Client: What surface does this nanobody cover on its target, the type II toxin-antitoxin system HicB family antitoxin from Bacteroidales bacterium?

Target: MKKKVTAVIETGPDHRYSIYSCDECLPYGVIGTGDTIPEAKEDFMCAYEEVKASIVESGEPFIDAEFVFRYDIPSFLQEFAYAFTLSGLERITGINQKQLGHYVSGYRKPSAKTIRRMEEGIHKFCEHLSEIHFVGV

Starting nanobody: DVQLVESGGGLVQPGGSLRLSCAASESIFRYPNMAWYRQGPGEQRELVAVINRRGSTYYADSVKGRFTISRDNAKNMVYLLMSNLRPEDTAVYYCNRYGGGPWGQGTQVTVSS

Co-folded model of the target and the binder:
């Protein structure tokens, strides 16, 4: 049975993505990086398979992981900047765009309450988009 | 028996540099993700830097831009180049598999004027 493990997507000052996982219940950790999210995920999964092979080869018991990839706020804002302005995200989430800018720069860390508001606003916006139907089709 | 040997620590002034070395046994080094950790006085051990087999790296925020992790797979060595050292970098530094394993004795780094 695979253990569900969070793999965190972060961005750094060089705008590359880092993905890491180190769960208290696992005797191993995994990292990957890339210029894009797909590249970072690929590097991460390659590293996971290498860890697995190493542990199995050594004769140690291996605990399989199923990764759930989760964004931090800066990585989300960077990945989706082509689709959202900070002012647009303010309309969608109700979170002040100056505050959103502080999260991108690392000046401030969002609270759990703020993260939930962000996610809720984005999901509600997606529901509204899914209801759009155009004339002429 | 000895699987990890850290070295290169010492006393250094603020703004100085040190290069830490970690000699790992072949069995440890086969593990693809290697890391440096540190433990300051009265603190829990914390992650400093990670490197995977392909050279991808991760750094704790407190050391980004100042520290560089590297590896020499032919020699089973991992390195930590520490630059622009600050008093808060004072700690015992440990090398290990990323995600934990048996710990060596570490190497002491002390930054003070």
């Amino acid at each position: 049975m695979k253990k569900k493990v969070t793999a965190v997507i972060e961005t750094g000052p060089d705008h590359r993505y880092s993905i890491y996982s180190c769960d208290e219940c696992l005797p191993y950790g995994v990292i990957g990086t890339g210029d894009t999210i797909p590249e970072a995920k690929e590097d991460f999964m390659c590293a996971y398979e290498e860890v697995k092979a190493s542990i199995v080869e050594s004769g140690e018991p291996f605990i399989d992981a199923e990764f759930v990839f989760r964004y931090d706020i800066p990585s989300f804002l960077q990945e989706f900047a082509y689709a959202f302005t900070l002012s647009g995200l303010e309309r969608i989430t109700g979170i002040n765009q100056k505050q959103l800018g502080h999260y991108v720069s690392g000046y401030r860390k969002p609270s759990a309450k703020t993260i939930r508001r962000m996610e809720e606003g984005i999901h509600k916006f997606c529901e509204h988009l899914s209801e759009i139907h155009f004339v002429g089709v | 028996d000895v699987q990890l040997v850290e070295s290169g620590g010492g006393l250094v002034q603020p703004g100085g540099s040190l290069r830490l070395s970690c000699a790992a046994s072949e069995s440890i080094f086969r593990y693809p993700n290697m890391a440096w950790y540190r433990q300051g006085p009265g603190e829990q051990r914390e992650l400093v830097a990670v490197i995977n087999r392909r050279g991808s790296t991760y750094y704790a925020d407190s050391v980004k831009g100042r520290f560089t992790i590297s590896r020499d797979n032919a020699k089973n060595m991992v390195y930590l180049l520490m630059s622009n050292l600050r008093p808060e970098d004072t700690a015992v530094y440990y090398c290990n598999r990323y995600g934990g394993g048996p710990w060596g004795q570490g190497t002491q780094v002390t930054v003070s004027s």

Consultant: It covers several strands, a loop and one face of a helix, where hydrophobic and acidic side chains mix. Binding has not been measured; all structures and outcomes here are computed predictions. Numbering runs sequentially along each chain, without an antibody scheme. Each step alters the best design so far, the parent.

Client: Does N52S+Y98F make it a weaker binder?

Consultant: No, a stronger one is predicted, and this becomes the parent. In CDR2, N52 hydrogen-bonds to target D43 and the backbone of target I31, whereas serine only grazes I31. However, binder S56 now meets that isoleucine, and the backbone of binder T57 bonds to target S18. In CDR3, F98 keeps tyrosine's backbone bond to target G29 and its packing against target C22 and V30, so the hydroxyl seems dispensable. Neither change can be credited alone.

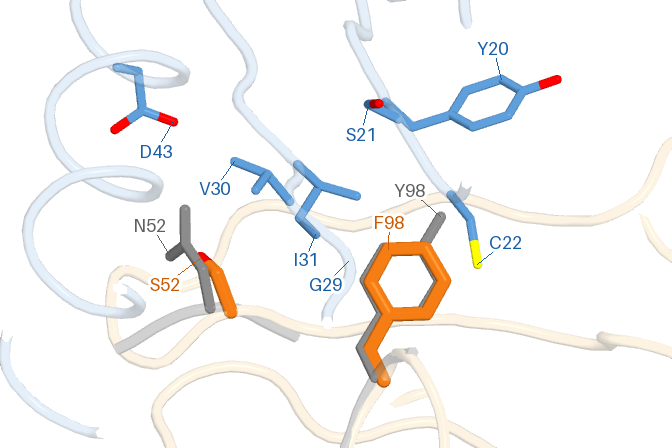
N52S+Y98F near target C22, G29, I31 and D43, with old side chains gray, new ones orange and target residues blue. Throughout, dashed lines are the polar contacts of just the one model drawn; a bond that most other predictions lack is treated as absent in the text.

Client: Tell me whether Y58R leaves it binding better or worse than the parent.

Consultant: Better, by prediction, and it is carried forward. This CDR2 tyrosine rests against target Y20. Arginine keeps that contact, adds a hydrogen bond there and forms a salt bridge with target E10. The charge pairing probably outweighs losing binder T57's bond and a bridge from binder K64 to the same glutamate.

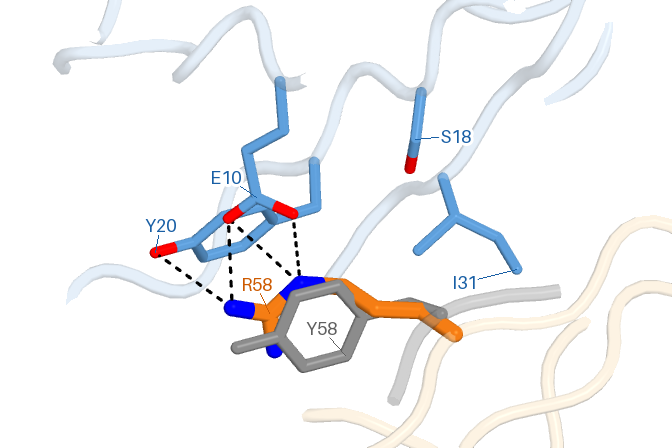
Y58R beside target E10, S18 and Y20.

Client: How would Y31L affect engagement?

Consultant: It strengthens modelled engagement and joins the parent. In CDR1, Y31 lies against target Y28, V51 and I55 and bonds to target G29 and S54, yet leucine makes no lasting contact. Binder P32, N33 and R53 gain packing on target S54, V51 and E50 respectively, while a few other contacts disappear. The binder may settle differently against the helix, but the contacts don't fully explain the gain.

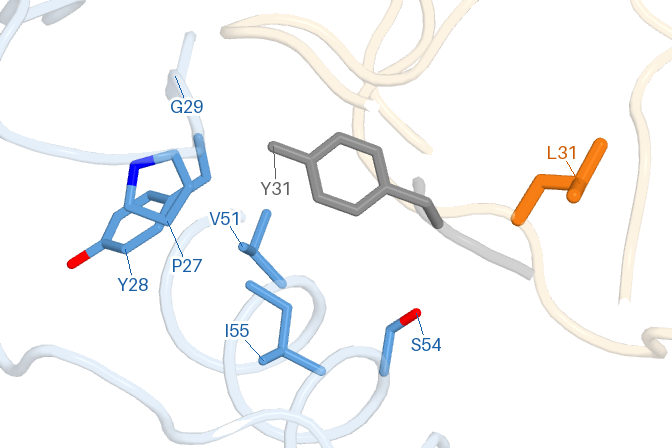
Y31L with target Y28, G29, V51 and I55.

Client: Should G100P go into affinity maturation?

Consultant: No, it is predicted to undermine binding severely. Proline presses against target P27, which this CDR3 glycine only brushes, but binder R97 loses its hold on target I55 and the P27 backbone. The loop may need glycine's flexibility to position that arginine.

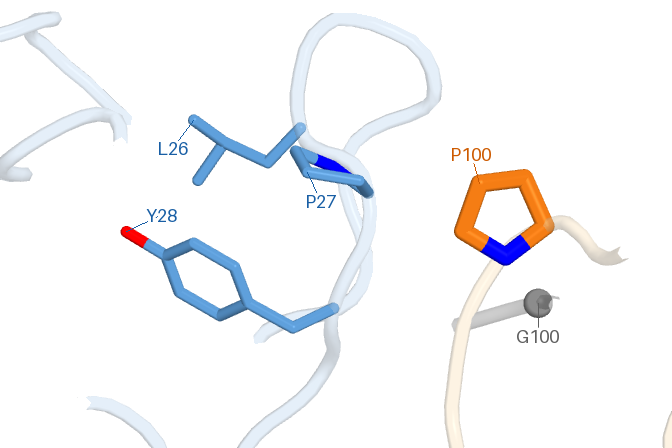
G100P next to target L26, P27 and Y28.

Client: Is I28A an upgrade?

Consultant: More of a sidegrade in the predictions, so the parent keeps I28. Neither side chain at this CDR1 position holds a contact with the target. A new backbone bond between binder G99 and target Y28 brings no evident benefit.

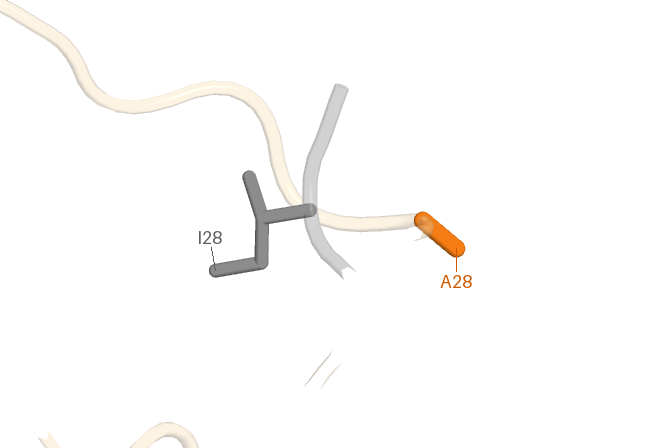
I28A, with no target residue near enough to draw.

Client: Does S56P weaken binding?

Consultant: Yes, predicted binding is far weaker. In CDR2, S56 fits against target I31, G32 and T33 and hydrogen-bonds to target T33 and D43. Proline retains only the T33 packing, plausibly because it has neither a hydroxyl nor a backbone NH.

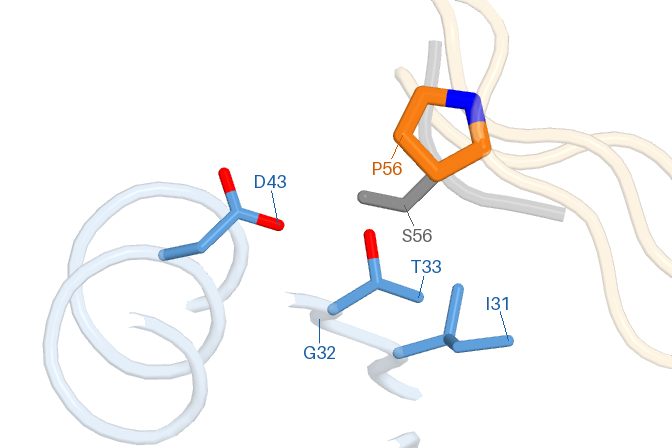
S56P against target I31, G32, T33 and D43.

Client: Is binding better or worse with R54T+F98P?

Consultant: Much worse as modelled, with no reliable bound arrangement. The parent's R54 forms a salt bridge with target D43, and its F98 supplies a ring and a backbone bond around target G29. Threonine lacks the charge and proline the aromatic surface, so either could be responsible.

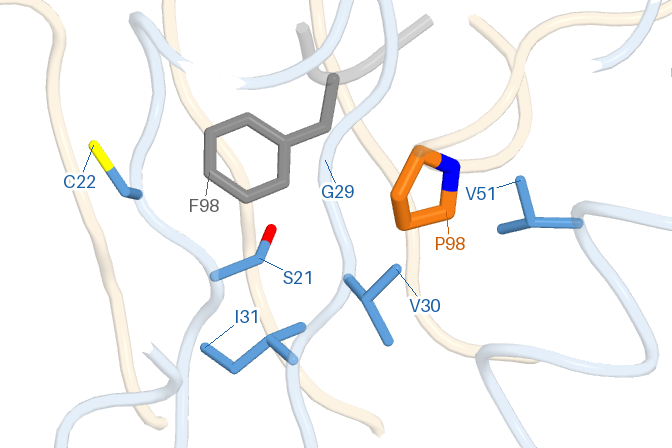
F98P among target C22, G29, V30 and I31.

Client: What would R58Y do to engagement?

Consultant: It greatly weakens predicted engagement. Restoring tyrosine preserves packing on target Y20 but removes the salt bridge to target E10, and several helix contacts also go. This supports a role for positive charge here.

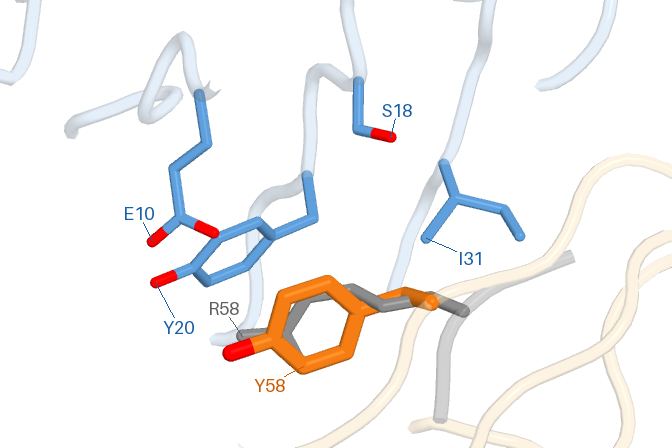
R58Y beside target E10 and Y20.

Client: Does R54I belong in the maturation round?

Consultant: No, it is expected to damage binding badly, and the complex cannot be placed with confidence. Besides pairing with target D43, this CDR2 arginine lies along target C46 and E50. A shorter, uncharged side chain apparently cannot substitute on this acidic stretch of helix.

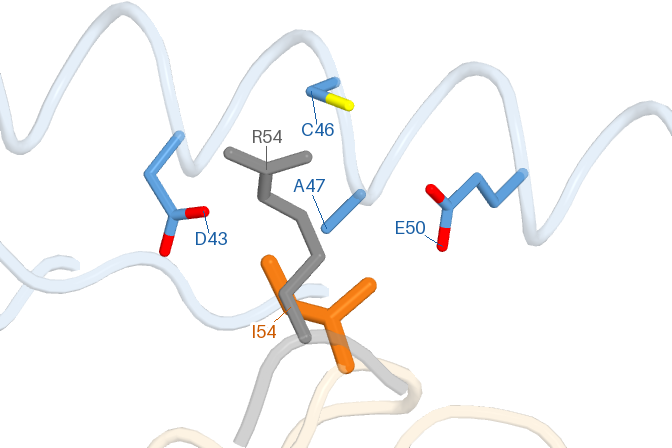
R54I facing target D43, C46 and E50.

Client: Is R97A+G99V an upgrade?

Consultant: No, a large predicted downgrade. In CDR3, alanine gives up arginine's salt bridge to target E60, its packing on target I55 and its bond to the backbone of target P27. Binder G99 skims target C22 and L26 through G29, while valine grazes only P27. The lost arginine is a plausible cause, but this step doesn't isolate it.

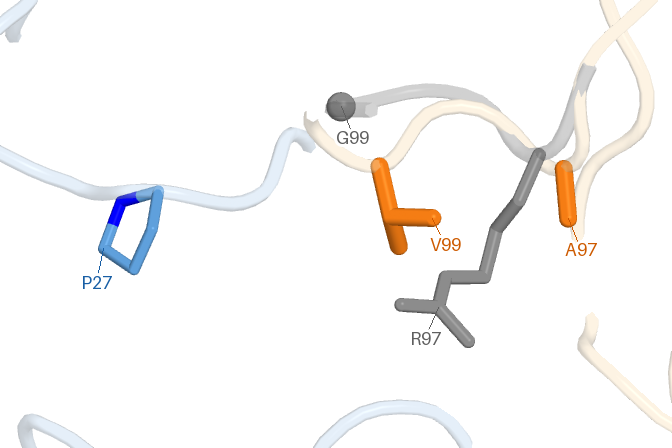
R97A+G99V near target P27, with the old binder laid onto the new pose.

Client: Does R58N make a weaker binder?

Consultant: Yes, far weaker by prediction. Asparagine is short and neutral, and merely brushes target E10 and Y20. Like tyrosine, it cannot supply arginine's salt bridge, which may be why both fare poorly.

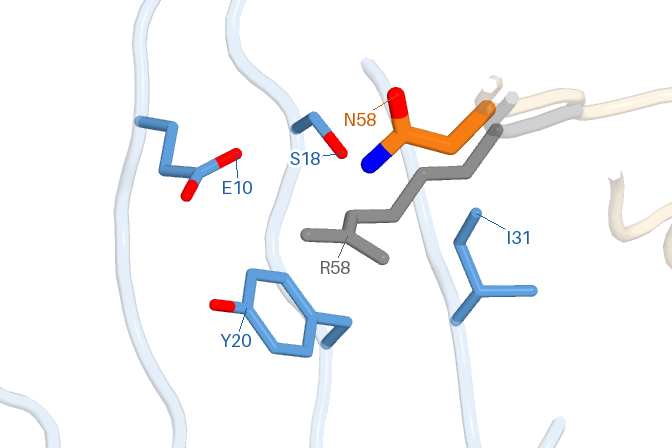
R58N with target E10, S18, Y20 and I31.

Client: Tell me whether R54G+G99K binds better or worse than the parent.

Consultant: Far worse in the predictions, with no trustworthy placement to read new contacts from. Glycine removes the salt-bridge partner of target D43, while lysine may crowd the target loop. Their shares cannot be separated.

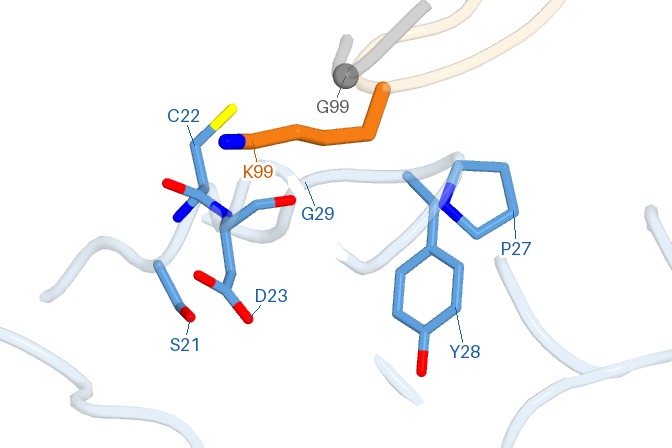
G99K near target C22, P27 and Y28, with the variant laid onto the parent's pose.

Client: How would S56N alter engagement?

Consultant: It sharply weakens computed engagement. Asparagine still touches and hydrogen-bonds to target T33, but loses serine's bonds to that residue's backbone and to target D43, along with packing on target I31 and G32. Polarity alone seems insufficient; serine's compact shape probably matters too.

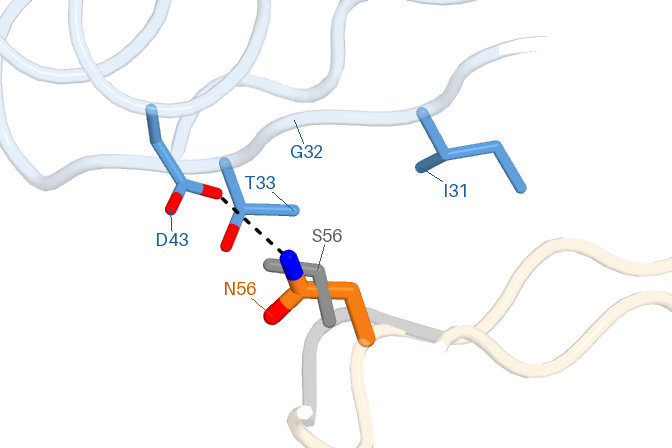
S56N against target I31, G32, T33 and D43.

Client: Should R53D go into the maturation round?

Consultant: No, predicted binding falls steeply. This CDR2 arginine leans on target E50, and aspartate puts a like charge beside that glutamate. Repulsion may explain why binder R54 also leaves E50 and binder N33 loses its bond to target G29.

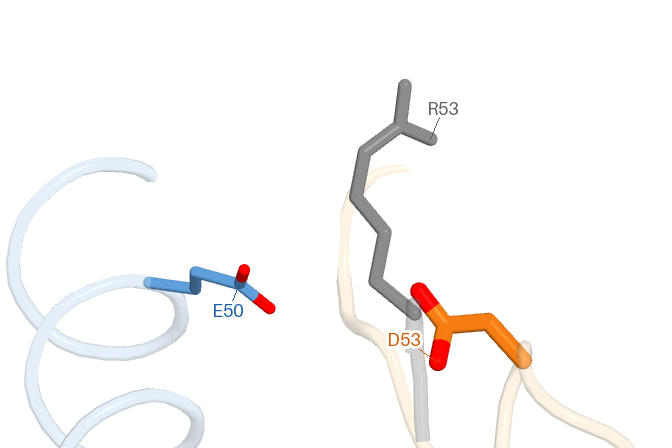
R53D beside target E50.

Client: Is S56H+G99E an upgrade?

Consultant: No, a major predicted downgrade, without a dependable bound structure. Histidine may be too bulky for serine's place by target T33, and glutamate adds size and charge where glycine skims the target loop. Neither can be blamed alone.

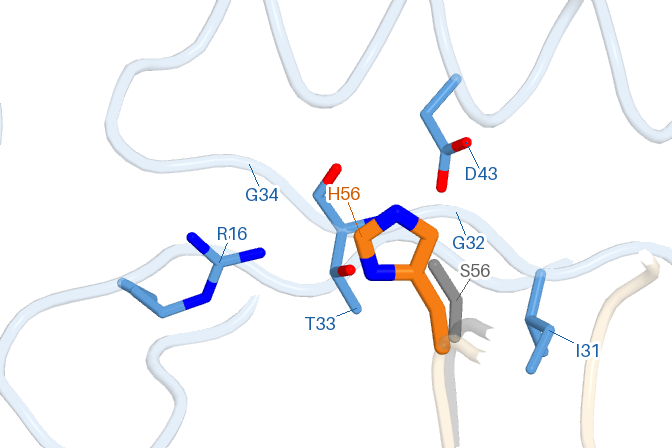
S56H near target I31, T33 and D43, with the variant laid onto the parent's pose.

Client: Which design comes out best?

Consultant: The one carrying Y31L+N52S+Y58R+Y98F. It is predicted to be far better than the start, with moderate confidence in its interface.

Its sequence: DVQLVESGGGLVQPGGSLRLSCAASESIFRLPNMAWYRQGPGEQRELVAVISRRGSTRYADSVKGRFTISRDNAKNMVYLLMSNLRPEDTAVYYCNRFGGGPWGQGTQVTVSS

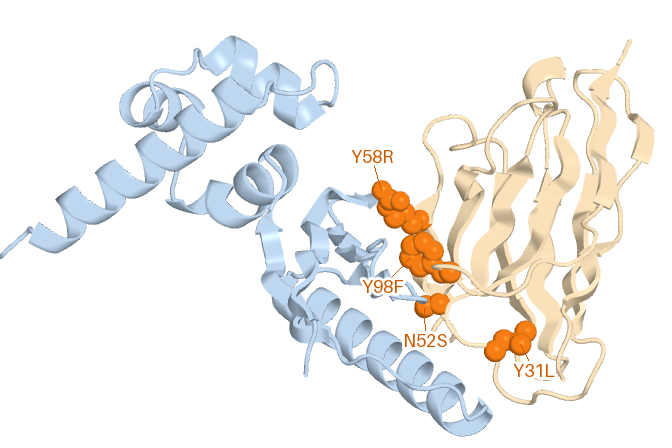
The final complex, with the target pale blue, the binder pale orange and the changed side chains as orange spheres.

Client: What does this target want from a binder?

Consultant: The predictions favor arginines facing its acids: binder R53 by target E50, R54 by D43, R58 by E10 and, less certainly, R97 by E60. They favor a small hydrogen-bonding serine at binder position 56 against the target strand. Binder F98 provides aromatic packing and a backbone bond to target G29, though its effect cannot be separated from that of binder S52. Leucine is preferred to tyrosine at binder position 31, with neighboring P32 and N33 meeting the helix. The predictions argue against neutralizing or reversing those positive charges, enlarging binder position 56, or putting proline at 56 or 100. Keeping binder G99 looks prudent, although its replacements all come paired with other changes.